# Refining a helical minibinder against RsfS

The target is the ribosomal silencing factor RsfS from Verrucomicrobiota, a member of a protein family that keeps the ribosomal subunits from joining.

Target sequence: MSTKTKAELKGEELLAICCKTLDDAKAENIVALDVRGVSSITNYLVLASALAEPHLRALRRDLDKALKDHKVKILGVDEGDFSGWAVVDAFDVMIHLFSPETRDTYKLEALWKDGVSVDVEKLLGA

Starting binder, 79 residues: MELYLKVAKRIIKLAEEELKGLSEKQLKAFFFYLEYLLKRVRERSKRAGENIDYESFYEKAKEELKKEMLNFAEKLKAQ

Predicted complex (target, then binder):
């Protein structure tokens, strides 16, 4: 499998890799949404909480590594001044990482609740 | 660059009423997401090739982003 073709990971396979990476790194409250019916920007959203800012940075690093290992192209993640919110964007899947305070303040998963919830435990093979 | 600013200004104008009621944190969230989505459009335009007509590409993207950002602003305001 190390010499697998250049076929680009998409859909639920890419979603599973993202969720698995976050789960392995102990991200909390992982939510996956199929937004193909409600968004023209991406096909899937993943929302997850970090325990603190250093953990947020670790989650972002782990996602970057996992996506690079699978040869998935990502948009360069902007680390600007907005503390407590990071985006890792693999185009077909967009991952939003939050500190708990930021997630609670904005209730951001409610902003996309019209999306179809994806069973994360099923993606992880639970 | 000029197209980037034109799209941003248009979206901000269309969301003007929703933005008025937002706190400083909510405004930062709106502008962070808008800027991120515009960067995303720029990256897609680069991958589309060296002969792309940026004006046509951004015009199509403007309609997609408009819907997303108006919904985002509205839901931020409703909180």
């Amino acid at each position: 499998m190390s010499t697998k073709t250049k076929a680009e990971l998409k859909g639920e396979e890419l979603l599973a890799i993202c969720c698995k990476t976050l789960d392995d790194a102990k991200a909390e409250n992982i939510v996956a949404l199929d937004v193909r019916g409600v968004s023209s920007i991406t096909n899937y959203l993943v929302l997850a909480s970090a325990l603190a800012e250093p953990h947020l940075r670790a989650l972002r690093r782990d996602l970057d590594k996992a996506l690079k290992d699978h040869k998935v192209k990502i948009l360069g993640v902007d680390e600007g001044d907005f503390s407590g919110w990071a985006v890792v964007d693999a185009f077909d899947v967009m991952i939003h990482l939050f500190s708990p305070e930021t997630r609670d303040t904005y209730k951001l998963e409610a902003l996309w609740k019209d999306g179809v919830s994806v069973d994360v435990e099923k993606l992880l093979g639970a | 660059m000029e197209l980037y600013l034109k799209v941003a200004k248009r979206i901000i104008k269309l969301a003007e009423e929703e933005l008025k009621g937002l706190s400083e944190k909510q405004l930062k969230a709106f502008f962070f997401y808008l800027e991120y989505l515009l960067k995303r459009v720029r990256e897609r335009s680069k991958r589309a090739g060296e002969n792309i007509d940026y004006e046509s590409f951004y015009e199509k993207a403007k309609e997609e982003l408009k819907k997303e950002m108006l919904n985002f602003a509205e839901k931020l305001k409703a909180q």

The site centres on a target sheet carrying the nonpolar L75, W85, V87 and M94 alongside the acidic D78 and D89. Around it lie target loops bearing S39, S40, I41, F82 and F91, and a helical stretch with Y106, L108, L111 and W112. The binder faces this surface with its second and third helices.

All structures and binding effects described here are computed, not measured. Each variant is built from and compared with the best design so far, called the reference. Edits always refer to binder residues.

## The loops and edges of the site

E68→I, in helix 3, is predicted to diminish binding. In the starting design, the glutamate hydrogen-bonds to target S39 and rests against target I41. Isoleucine cannot make that bond, which may be why the variant has no reliable placement on the target. The starting design remains the reference.

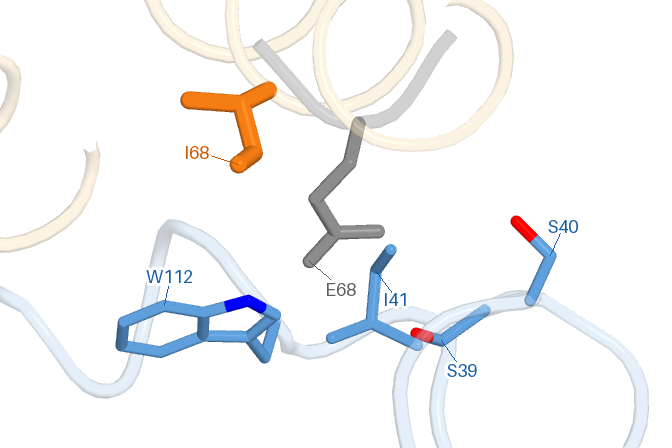
E68→I is overlaid on the earlier pose, with the old side chain gray, the new one orange, and target S39, S40, I41 and W112 blue. Throughout, dashed lines are the polar contacts of just the one model drawn; the text counts only contacts that most of the models share.

The combination K25→Y, Q26→D, E43→D and E68→S scores below the reference. Binder K25 and Q26 originally lie against target Y106, with a backbone hydrogen bond from K25, while binder E43 meets target L75 and binder E68 bonds to target S39. The new binding geometry is uncertain. The shorter side chains may fall short of their partners, but no single edit can be blamed.

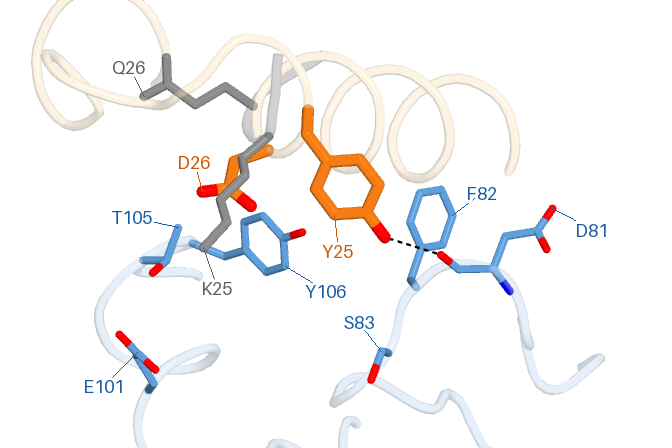
K25→Y and Q26→D are shown near target F82, T105 and Y106.

With R40→H, E43→N, L65→R and L76→F, predicted affinity decreases. Binder R40 is the most connected of these residues, forming a salt bridge with target D89 and hydrogen bonds to the backbone of target I41 and F91. Binder E43 touches target L75, whereas binder L65 and L76 have little or no contact. The variant cannot be placed with confidence. Losing arginine's reach and charge is one possible cause among the combined edits.

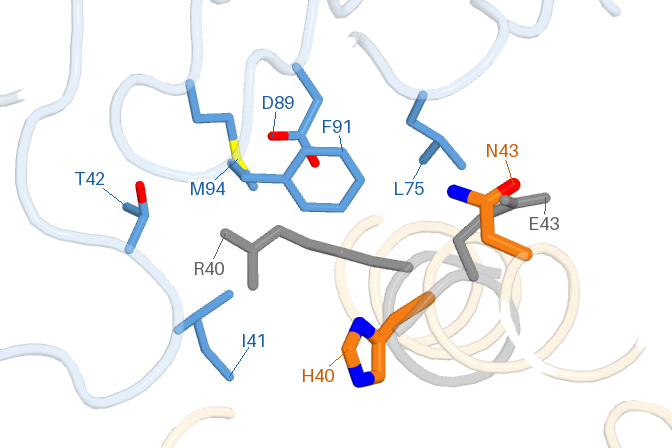
R40→H and E43→N are superimposed on the earlier pose beside target I41, L75, D89 and F91.

## Helix 2 across the sheet

Y36→I is predicted to boost binding. The tyrosine spans target L75, V87 and D89, while isoleucine keeps only V87. Elsewhere, binder F32 gains target D78 and G80, and binder R40 gains target T42. A compact aliphatic side chain plausibly lets the helix settle better on the sheet, so that its neighbours benefit. This variant becomes the reference.

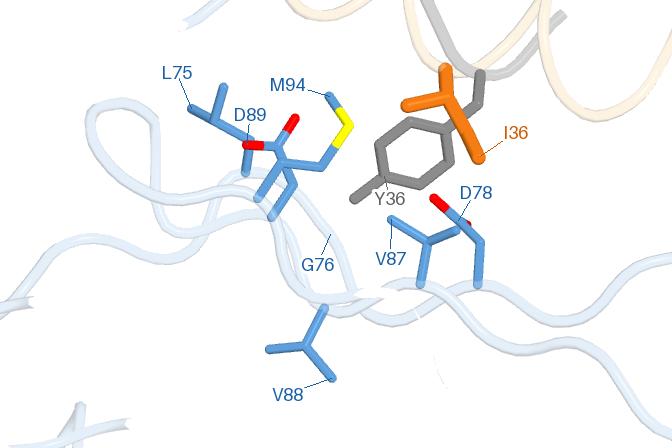
Y36→I is shown with target L75, V87, D89 and M94.

K39→R scores above the reference and is carried forward. The lysine already forms a salt bridge with target D78. Arginine keeps it and also lies against target L75. Its broad, flat guanidinium group probably adds packing surface without giving up the charge pair.

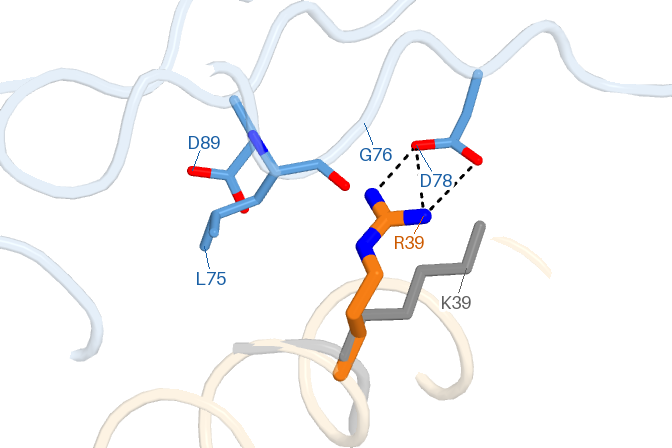
K39→R appears beside target L75, G76, D78 and D89.

When R40→Q, A61→K, N71→K and K75→I are made together, predicted affinity increases. Binder Q40 trades the salt bridge with target D89 for a hydrogen bond and keeps the bond to the target F91 backbone, though it loses target I41 and T42. Binder R39 now reaches target D89 as well.

In helix 3, K61 hydrogen-bonds to target S40, where alanine had no lasting contact. Binder K71 and I75 replace glancing contacts with packing against target L111, and I75 also meets target K107 and A110. Both the polar bonds and the burial of leucine could help, but their shares cannot be separated. All four edits enter the reference.

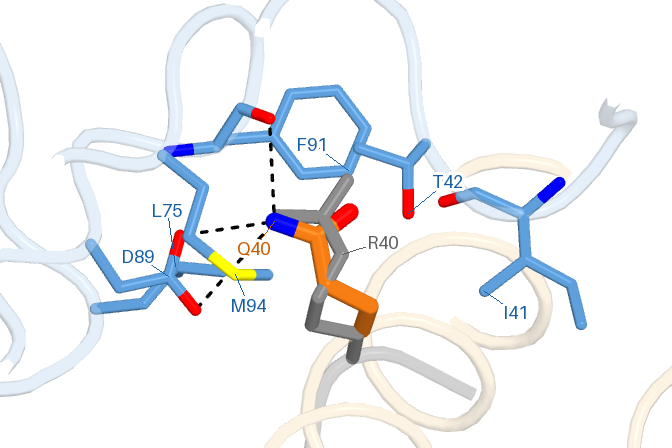
R40→Q is shown among target I41, T42, D89, F91 and M94.

## Helix 3 and the binder's tail

The pair L65→E and Q79→L scores far below the reference. Binder L65 rests on target I41, whereas glutamate only grazes target S40, and binder K61 loses its bond to the S40 backbone. At the binder's tail, L79 keeps target K107 and adds target T105 and Y106. Putting a charge in place of a hydrophobic contact seems the likelier problem, although neither edit is tested alone.

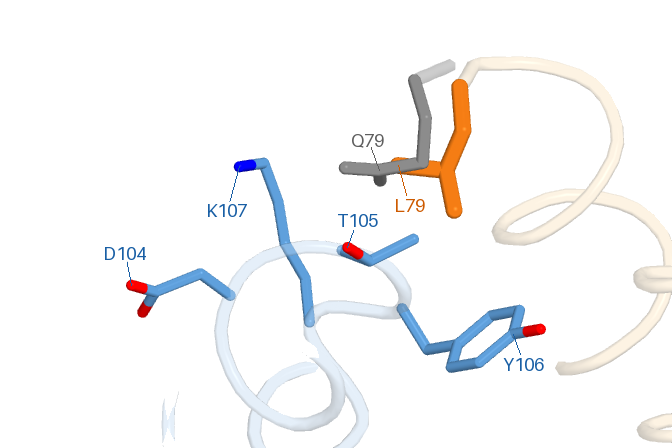
Q79→L is shown next to target D104, T105, Y106 and K107.

## Around target I41 and F91

R44→Q, late in helix 2, leaves predicted affinity about the same. Glutamine preserves the hydrogen bond to the target I41 backbone and the contact with target F91. It stops packing against I41, which binder L37 picks up, and some bonds from helix 3 to target S39 and S40 lapse. The positive charge appears dispensable here, but the edit is not adopted.

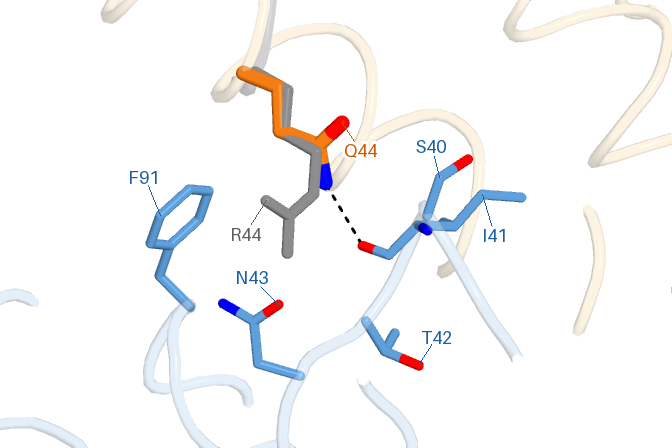
R44→Q is drawn with target S40, I41, T42 and F91.

Together, K25→R and R44→F are predicted to diminish binding. Binder R25 finds target F82, where lysine only brushed target Y106. Binder F44 stays against target F91 but loses both the packing and the backbone bond at target I41. Since glutamine keeps that bond and is tolerated, the missing hydrogen-bond donor is a reasonable suspect, though R25 may contribute.

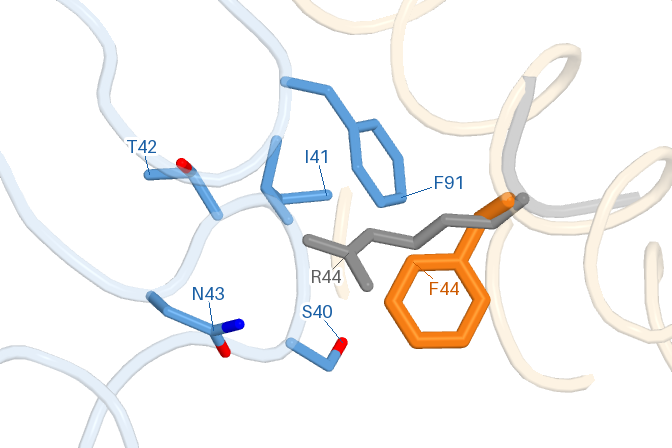
R44→F is shown beside target S40, I41, T42 and F91.

Predicted affinity decreases with R47→H, at the end of helix 2. Histidine retains target F91 and adds target K73, so its own contacts do not explain the result. The cost may lie further along the helix, where binder Q40 loses its hydrogen bond to target D89 and binder R39 loses its packing against target L75 and D89.

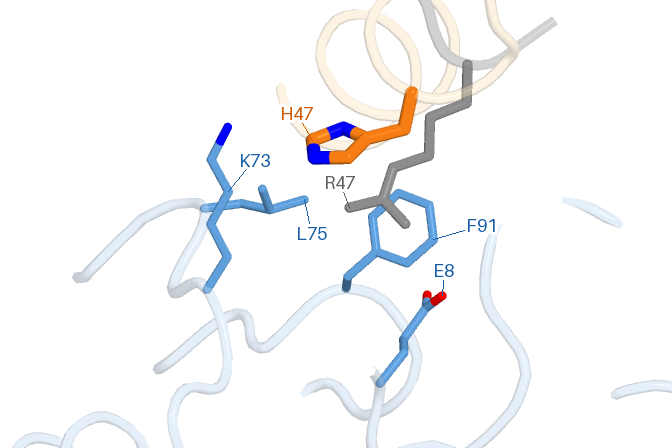
R47→H appears with target E8, K73, L75 and F91.

The charge reversal E43→K scores below the reference. The glutamate forms a salt bridge with target K73 and lies against target L75 and F91. Lysine keeps L75 and bonds to its backbone, but gives up the other partners. Binder R44 gains a salt bridge with target D89, while binder I36 and R39 lose packing. The pattern suggests that an acid opposite target K73 is worth more than the replacement contacts.

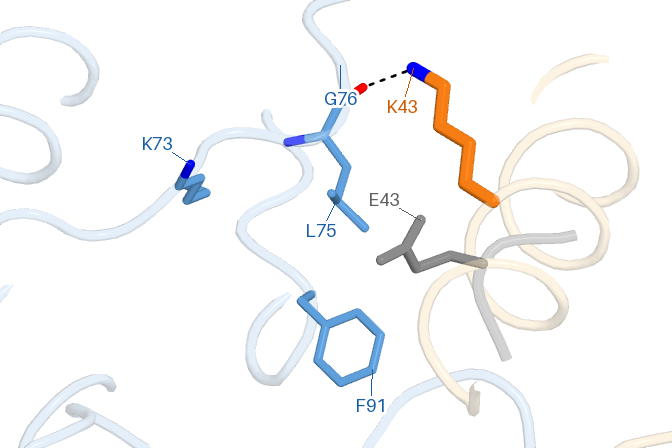
E43→K is shown near target K73, L75, G76 and F91.

Combining K25→E with R44→Q makes no appreciable difference to predicted binding, and the reference stays. Binder position 25 only skims target Y106 with either charge, which may explain its tolerance. Binder Q44 bonds to the backbone of target S40 and I41, perhaps offsetting the bonds that binder E64 loses to the same loop.

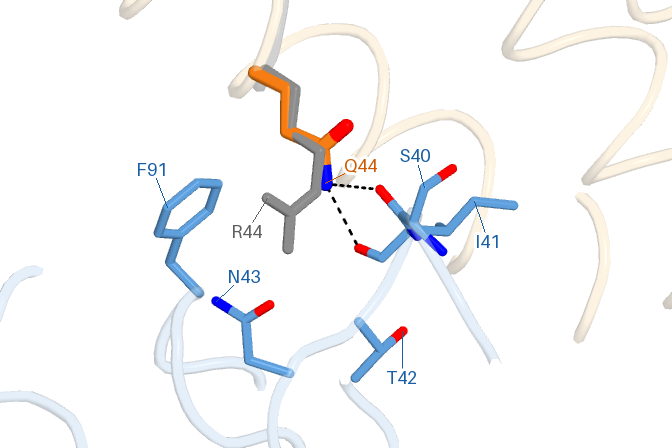
R44→Q, from the variant with K25→E, is drawn beside target S40, I41 and F91.

R44→Q paired with E68→I is predicted to boost binding, and both edits are carried forward. Binder Q44 bonds to the backbone of target S40 and I41 while keeping arginine's packing against I41 and F91. Binder I68 lies against target L111 and W112, as the glutamate does in the reference.

Because R44→Q alone is neutral, the gain points to I68, at least in the company of Q44. Yet E68→I scores below the starting design when made there. The likely difference is context: the glutamate originally bonds to target S39, but now faces nonpolar side chains that suit isoleucine better.

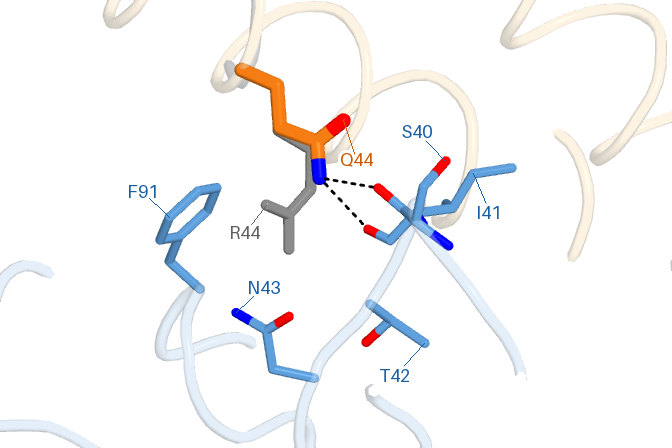
R44→Q, from the variant with E68→I, is shown with target S40, I41, T42 and F91.

## The aromatic patch and its neighbours

With A29→G, L37→D, R47→Q and K61→Y, predicted affinity decreases sharply. In the reference, binder A29 sits against target F82 and Y106, L37 against target I41, and R47 against target F91, while K61 bonds to target S40. No dependable bound arrangement emerges for the variant. Glycine may weaken the helix and aspartate would put a charge in a hydrophobic contact, but the causes remain entangled.

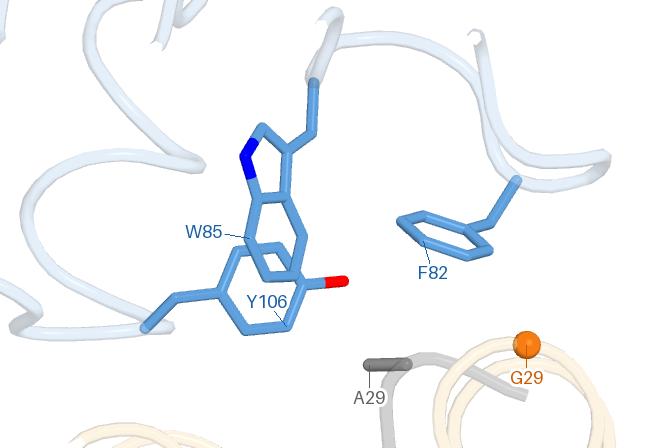
A29→G is laid onto the earlier pose with target F82, W85 and Y106.

F32→L with K61→F scores far below the reference. The binder's F32 ring covers target D78, E79, G80, F82, W85 and V87, and leucine lets go of E79, G80 and V87. Binder F61 touches target S40 and I41 but cannot reproduce lysine's hydrogen bonds to S40. Either loss, or both, could account for the drop.

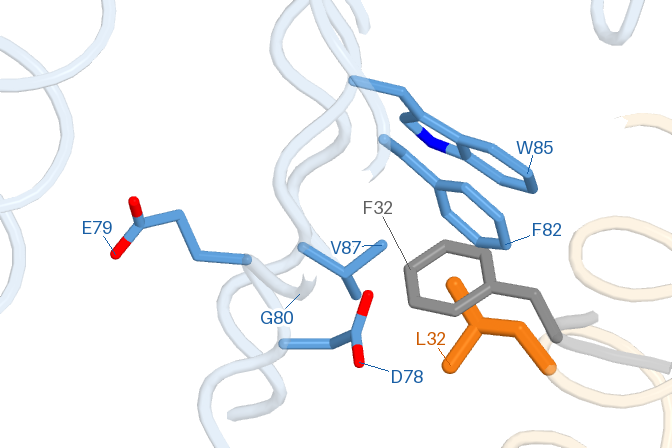
F32→L is shown among target D78, E79, G80, F82, W85 and V87.

On its own, F32→D is predicted to diminish binding greatly. The variant has no trustworthy position on the target, so its new contacts are unknown. Aspartate removes the ring that covers target F82, W85 and V87, and would bring a negative charge near target D78. Lost packing and repulsion are both plausible.

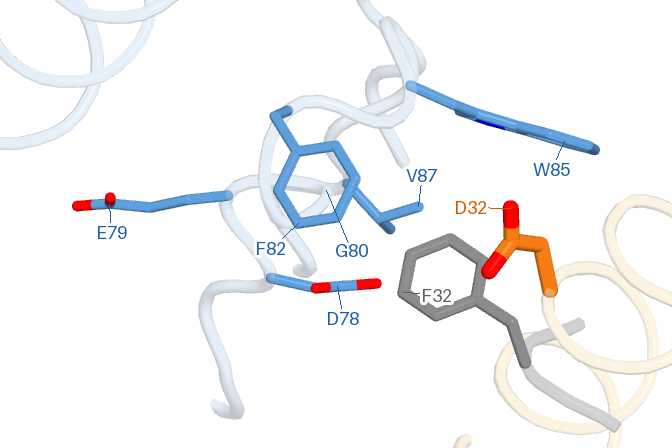
F32→D is drawn with target D78, F82, W85 and V87.

Y33→E and F72→N together produce a large decrease in predicted affinity. Binder Y33 normally contacts target W85, H96 and L111 and hydrogen-bonds to target W112. From helix 3, binder F72 meets target W85, Y106, L108 and L111. The variant's docking is unresolved. Smaller polar residues probably cannot fill this largely hydrophobic region, though the two rings are not assessed separately.

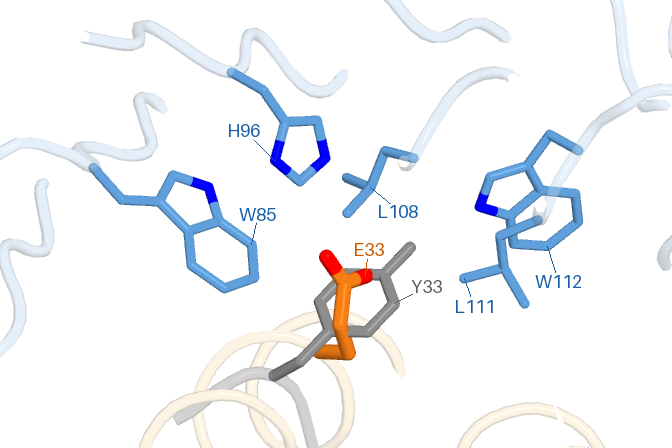
Y33→E is overlaid on the earlier pose beside target W85, H96, L108, L111 and W112.

I36→L scores level with the reference and is not adopted. Both isomers touch target D78, V87 and M94. Binder Q40 gains a bond to target T42, while binder A29 and F32 lose target F82. This part of the sheet seems to accept either shape of medium-sized aliphatic side chain.

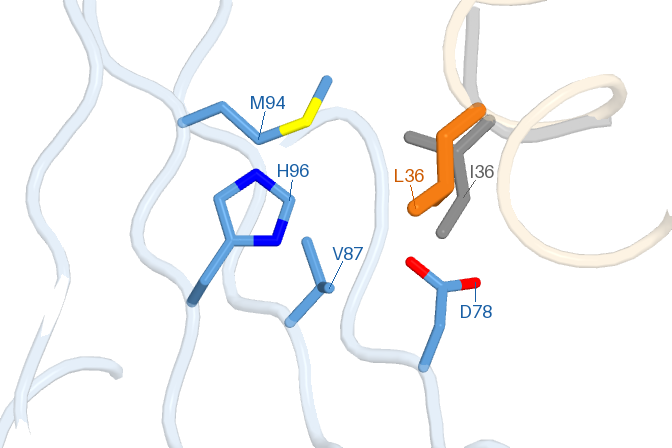
I36→L appears with target D78, V87, M94 and H96.

## The whole interface

The best design carries Y36→I, K39→R, R40→Q, R44→Q, A61→K, E68→I, N71→K and K75→I. It scores far above the starting design, and its interface is predicted with confidence.

Final sequence: MELYLKVAKRIIKLAEEELKGLSEKQLKAFFFYLEILLRQVREQSKRAGENIDYESFYEKKKEELKKIMLKFAEILKAQ

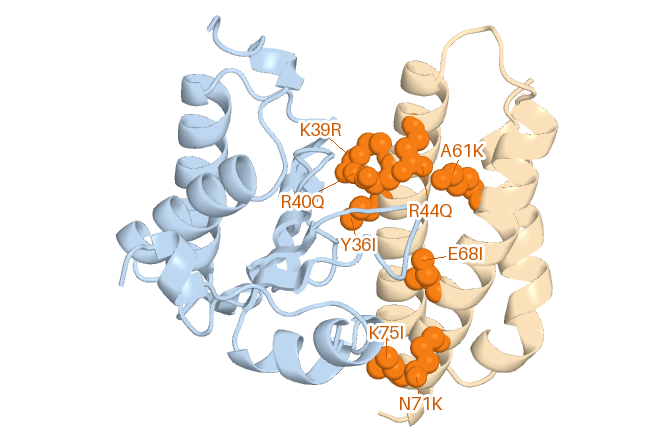
The final complex shows the target in pale blue and the binder in pale orange, with side chains that differ from the start as orange spheres.

The predictions favor a hydrophobic centre, with binder F32 over target F82, W85 and V87, and isoleucine or leucine at binder position 36. Binder Y33 and F72 cover the region between target W85 and L111. Binder I68 and I75 extend the cover around L111, and binder L37 and L65 meet target I41, although the evidence for these six comes from combined edits.

Around that centre, the predictions favor matched polar groups on the binder: arginine at 39 for target D78 and D89, glutamate at 43 for target K73, arginine or glutamine at 44 for the target I41 backbone, and arginine over histidine at 47. Binder Q40 and K61 fit the same pattern, bonding to target D89 and S40 respectively.

Edits to avoid, on this computed evidence, are those that shrink the central aromatics, place acids against hydrophobic patches, reverse the charge at binder position 43, or remove a hydrogen-bonding side chain while it still engages the target's S39–I41 loop.